Q: A phenylalanine sits in a loop between a strand and a helix of bacterial 3-dehydroquinate dehydratase, the target of a 64-residue minibinder.

The target sequence is: MSASRKSPGNAAARGGRSASRTLRVLFVNGPNLNVLGTREPERYGRKTLEEIRREVAAAGRKEGAAVDFFQSNHEGEIVARLQEAAGSADGIVINPAGFTHTSVAIRDALIYSGLPSVEVHLSNPAGREPFRKVSMIEDVVVGRISGFGGFGYLLSLYALLDHLRKEEARGGA

The starting binder is: MKKFKFYSIDDKRLIFFLELAVDKFIDEYENAHYELVEYTKGGIRLKLRSEDGTEAEIFFNFDR

Here is the predicted structure of the unmutated complex.
Amino acid sequence: MSASRKSPGNAAARGGRSASRTLRVLFVNGPNLNVLGTREPERYGRKTLEEIRREVAAAGRKEGAAVDFFQSNHEGEIVARLQEAAGSADGIVINPAGFTHTSVAIRDALIYSGLPSVEVHLSNPAGREPFRKVSMIEDVVVGRISGFGGFGYLLSLYALLDHLRKEEARGGA
Amino acid sequence: MKKFKFYSIDDKRLIFFLELAVDKFIDEYENAHYELVEYTKGGIRLKLRSEDGTEAEIFFNFDR
Repeated sequence: MSASRKSPGNAAARGGRSASRTLRVLFVNGPNLNVLGTREPERYGRKTLEEIRREVAAAGRKEGAAVDFFQSNHEGEIVARLQEAAGSADGIVINPAGFTHTSVAIRDALIYSGLPSVEVHLSNPAGREPFRKVSMIEDVVVGRISGFGGFGYLLSLYALLDHLRKEEARGGA
Repeated sequence: MKKFKFYSIDDKRLIFFLELAVDKFIDEYENAHYELVEYTKGGIRLKLRSEDGTEAEIFFNFDR
């Protein structure tokens, strides 16, 4: 944390920061995504989470953005990482996996972060249970992309960067 | 299947990737169609559906 550069009087000094700084996007991935590519490839595809990470990191470099990538099977670790994002990231792409449908804790951590967020899901399987249509975060996020496999992560990155750049343009100058 | 236009989005790179995603879904799934197409204030909601019930969604709320 560059705390020595934090200045209360400079919190609104957008011109210098907007003109020269790298946007930082945090990707947060929930349970079971660490076995992506070997589990139910007919449903979730064959692309691994590491392959997705490499693709979004490369896209980030091309866009002049920094990408951080996190995965945990533990709700509390996801909550903690989202809380840390408030001081270290500009926006979030989140795939809460199964926690999508149940976790008020992750919802509250996203709200706490105050960061624009895009919700992403790999698949939208046929015959899905009614509870899978519920997202505890869909009314918190600025975007939601589902059913495009790993390509949805790239879409989420570009959508979030477009949003972040427009927010800086409105506040910058 | 008719091409959807992303009228509320002006970033050409984002539009390119959105169009590519839709084209890939349409090419991959039998009788794919737009189930929902809606412009919202500051955003868009798009749902795609195939004959076997596979769904995909793109939703943005740009006025948040």

How do the two meet?

A: Every structure and binding outcome here is computed, and none is measured. That phenylalanine, target F148, touches binder A21, L48, A56 and I58. The binder's first helix lies against target F151, L155 and Y158, while its third strand forms backbone hydrogen bonds with target V142, R144 and S146.

Q: Is K24E+N61V likely to hurt the interaction?

A: No, it is predicted to help, and it becomes the incumbent, the best design so far. On the binder helix, E24 rests against target F151, where K24 has no lasting contact. On the third strand, V61 keeps the backbone bond to target V142. The salt bridge to target K166 passes from binder D10 to D11, and binder R13 gains one with target D162. Neither substitution can take the credit alone.

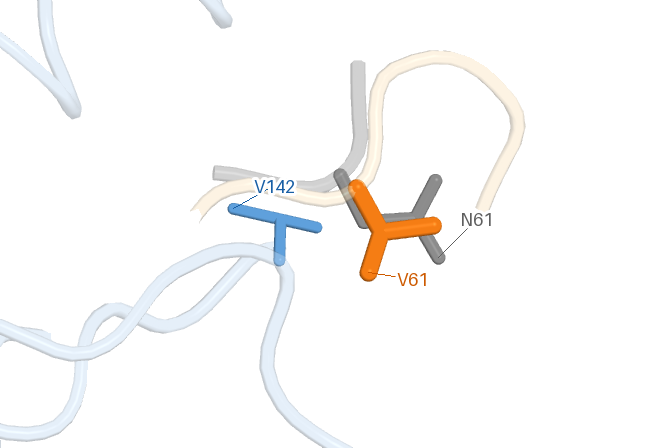
N61V beside target V142, with the old side chain gray, the new one orange and target residues blue. These views use one predicted model apiece and draw its polar contacts as dashes; the discussion ignores those that don't recur across predictions.

Q: Is binding enhanced by I58W?

A: No, predicted binding is greatly diminished. In the incumbent's third strand, I58 fits against target I145 and F148, whereas the variant cannot be placed reliably. Tryptophan is probably too bulky for that space.

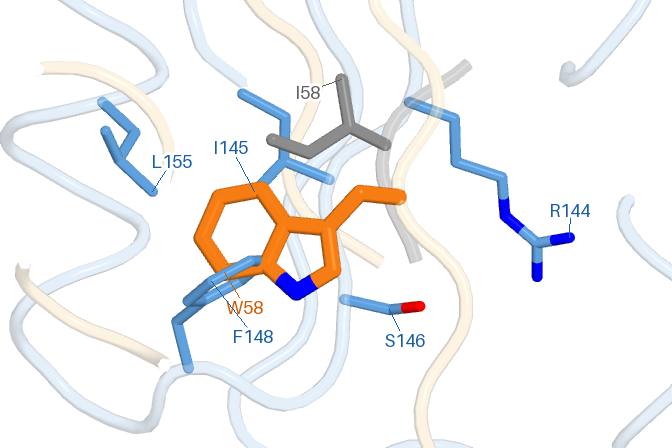
I58W laid onto the incumbent's pose, near target I145, F148 and L155.

Q: Would R13A+R64Q bind more weakly than the incumbent, or more strongly?

A: More weakly, the prediction says. Alanine at helix position 13 gives up the salt bridge to target D162, though it also removes a positive charge near target R165. At the binder's tail, R64 hydrogen-bonds to the backbone of target E138, D139 and V141, while Q64 holds nothing steadily. Either loss could matter.

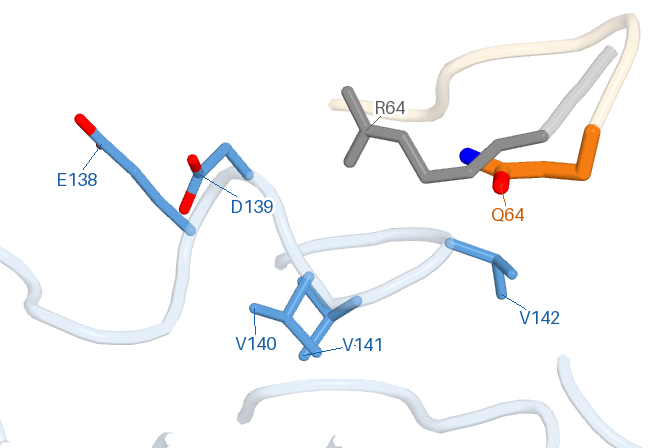
R64Q beside the target stretch from E138 to V142.

Q: Is L48Y an improvement or a regression?

A: A large predicted regression. L48, on the binder's second strand, touches target F148, and with tyrosine no convincing complex emerges. The larger, more polar ring may crowd that phenylalanine.

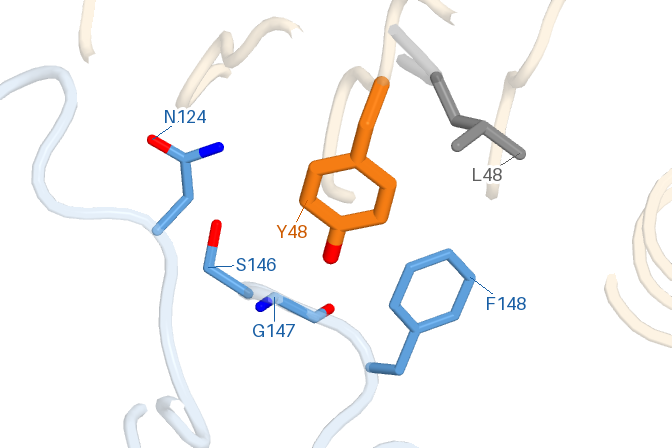
L48Y overlaid on the incumbent's pose, near target G147 and F148.

Q: Does L48A+F59L make the binder less effective?

A: Yes, it is expected to be far less effective. In the incumbent, L48 meets target F148, and third-strand F59 lies against target R144 while bonding to its backbone. The variant has no dependable pose. Shrinking both side chains plausibly removes packing, but their effects cannot be separated.

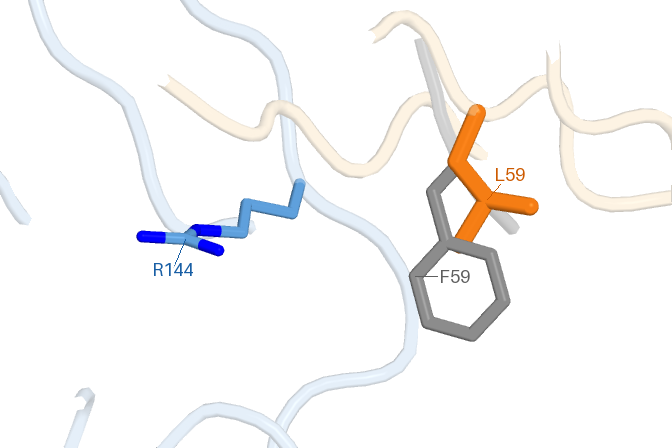
F59L superimposed on the incumbent's pose, beside target R144.

Q: Is A21F likely to harm the interaction?

A: Yes, the predicted harm is severe. A21 on the binder helix sits against target F148 and L155, and with phenylalanine the binder's placement becomes uncertain. There seems to be room for a methyl group but not a ring.

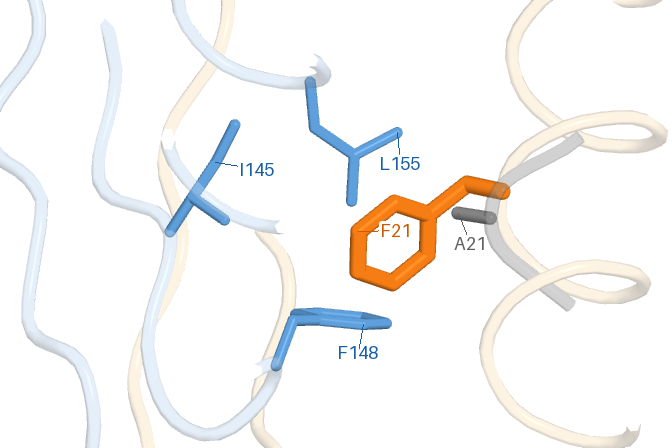
A21F laid onto the incumbent's pose, among target I145, F148 and L155.

Q: Does R13A+F17L enhance binding?

A: Yes, modelled binding is enhanced, and this becomes the incumbent. On the binder helix, L17 keeps the contacts F17 makes with target L155 and A159 but drops Y158. A13 only grazes target D162, losing both the salt bridge and the like charge near target R165. Leucine may fit better between the helices, although this pair does not isolate it.

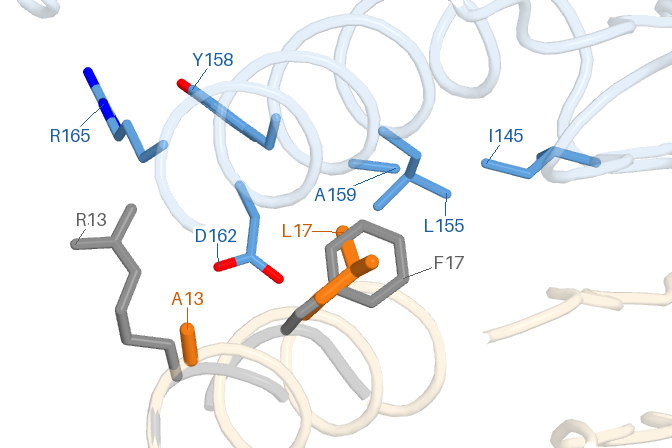
R13A+F17L facing target L155, Y158, A159, D162 and R165.

Q: Would G43E+V61I bind more weakly or more strongly?

A: Much more weakly, by prediction. Binder position 43, on the second strand, has no stable target contact either way, and I61 retains the backbone bond to target V142. The contacts do not explain the drop.

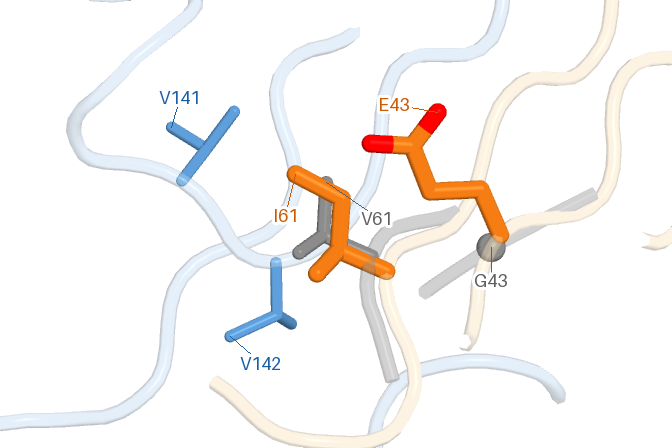
G43E+V61I, with target V141 and V142.

Q: Does A56N improve on the incumbent or set it back?

A: It is a large computed setback. A56, on the binder's third strand, nestles against target G147 and F148, and the variant finds no trustworthy pose. So close an approach probably leaves asparagine little room and no partners for its amide.

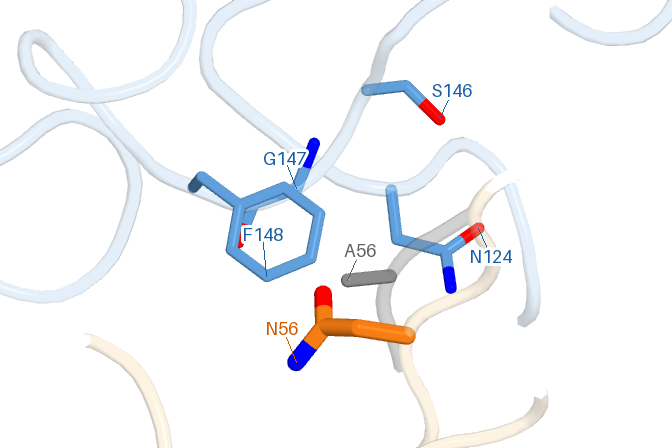
A56N near target N124, S146, G147 and F148.

Q: Does F60H render the binder less effective?

A: Yes, less effective in the prediction. Third-strand F60 covers target G143, I145 and A159, and histidine trades that for a hydrogen bond to the backbone of target V142. Binder A13 and F16 gain contacts with target D162 and Y158, respectively, but a polar ring seems a poor match for this nonpolar patch.

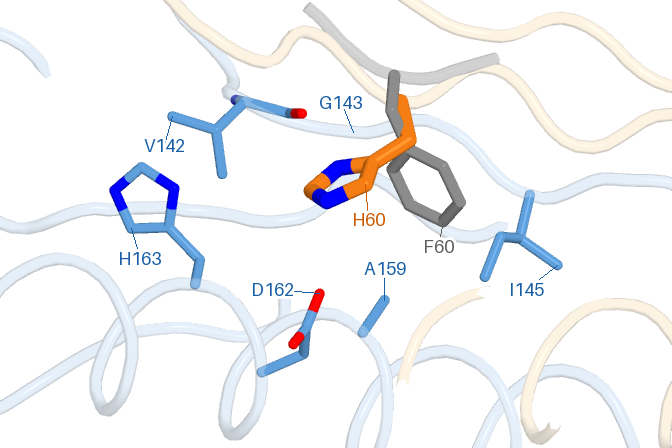
F60H among target V142, G143, I145 and A159.

Q: Is A21E+F60G likely to hurt?

A: Yes, it is predicted to hurt badly, and no reliable complex forms. Glutamate would put a charge where binder A21 meets target F148 and L155, while glycine would remove the side chain covering target I145 and A159 and might loosen the strand. Either could be responsible.

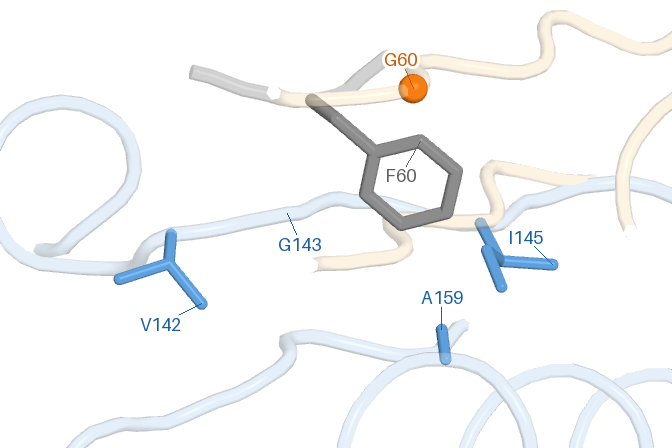
F60G overlaid on the incumbent's pose, near target G143, I145 and A159.

Q: Is binding enhanced by L20E+I58F?

A: No, expected binding falls sharply. In the incumbent, helix residue L20 touches target F151, L155 and Y158, and I58 touches target I145 and F148. The variant's position is unresolved. Charge on a hydrophobic face could be the cause, as could extra bulk at 58, which would agree with I58W.

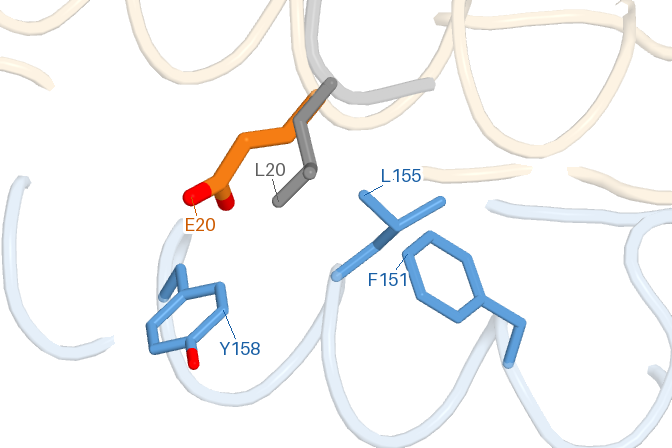
L20E laid onto the incumbent's pose, against target F151, L155 and Y158.

Q: Would L17Y bind more weakly than the incumbent, or more strongly?

A: Far more weakly, as modelled. The pose shifts, and binder Y17 meets target F151 and Y158 instead of L155 and A159. Binder L14 gains contacts, but L20 leaves target L155 and Y158, and binder D11 loses its salt bridge to target K166. The hydroxyl-bearing ring apparently cannot settle where leucine does.

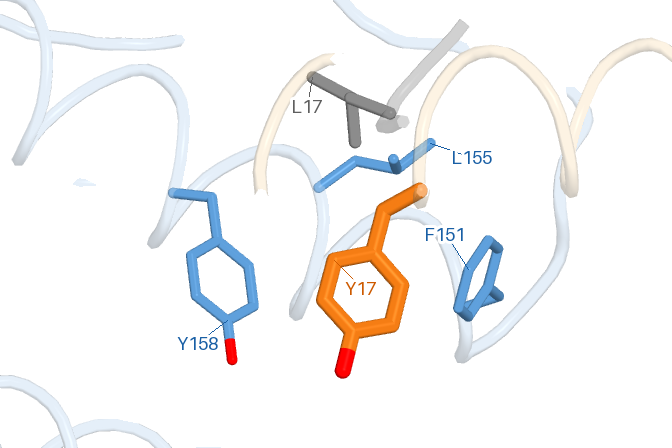
L17Y with the old binder laid onto the new pose, near target F151, L155 and Y158.

Q: Is F60L an improvement or a regression?

A: A predicted improvement, and it becomes the incumbent. Where F60 presses on target G143, I145 and A159, L60 only brushes V142, G143 and A159. Binder V61 now packs against target V142, and binder A13 and F16 gain the same contacts as with F60H. Leucine may let its neighbours settle closer without the cost of burying a polar group.

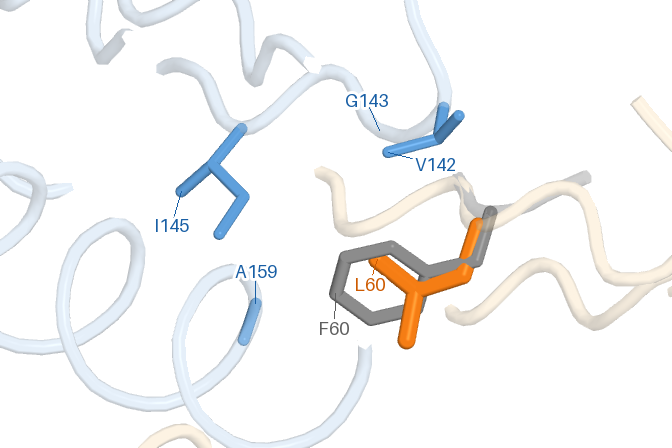
F60L beside target V142, G143, I145 and A159.

Q: Does A21W+F59L make the binder less effective?

A: Yes, it is computed to be far less effective, with no credible pose. In the incumbent, A21 touches target F148 and L155, and binder F59 bonds to the backbone of target R144. Crowding by tryptophan would fit the A21F result, though F59L may contribute.

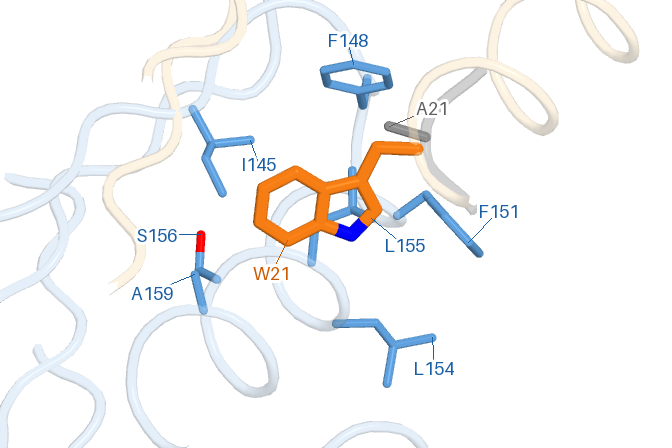
A21W superimposed on the incumbent's pose, among target F148, F151 and L155.

Q: Is A13R likely to hurt the interaction?

A: No, predicted binding stays about the same, so the incumbent stands. Binder A13 touches target D162, whereas R13 forms a salt bridge with target E63 but lies near target R165, so attraction and repulsion may cancel. This suggests that R64Q and F17L drive the outcomes of their pairings with R13A, although the backgrounds differ.

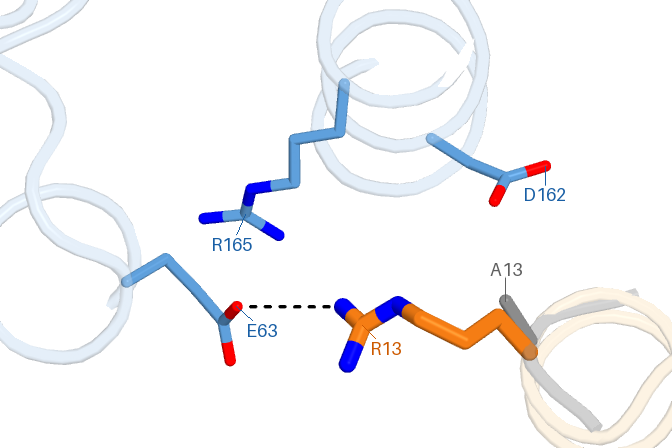
A13R near target E63, D162 and R165.

Q: Which design comes out best overall?

A: The one carrying R13A+F17L+K24E+F60L+N61V. It is predicted to bind far better than the start, with a confidently modelled interface.

Its sequence is: MKKFKFYSIDDKALIFLLELAVDEFIDEYENAHYELVEYTKGGIRLKLRSEDGTEAEIFLVFDR

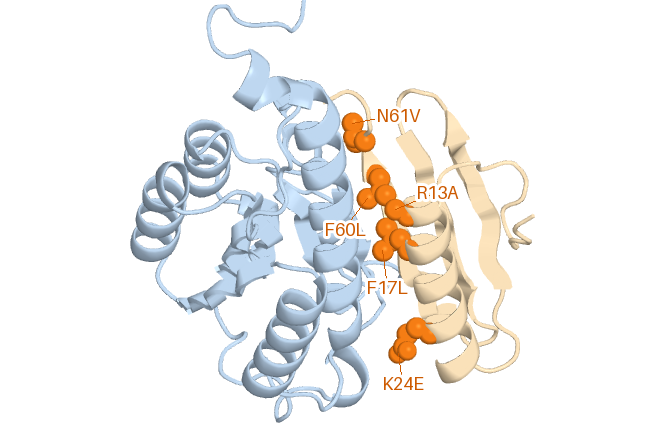
The whole final complex, with the target pale blue, the binder pale orange and side chains that differ from the start as orange spheres.

Q: What does this target want from a binder?

A: The predictions favor a close, nonpolar fit around target F148, with alanine at binder positions 21 and 56 and medium aliphatic side chains at 48 and 58. Along the target helix they favor leucine at binder 17 and 20, and they prefer leucine to phenylalanine or histidine at 60. Binder 57, 59 and 61 supply backbone bonds to target S146, R144 and V142, and binder R64 appears worth keeping for its hold on the target backbone. Binder position 13 accepts alanine or arginine.

They disfavor aromatic rings at binder 21, 48 and 58, tyrosine at 17, and polar side chains at 56 and 60. Charge at 20 or 21 also looks unwise, though that evidence comes only from paired substitutions.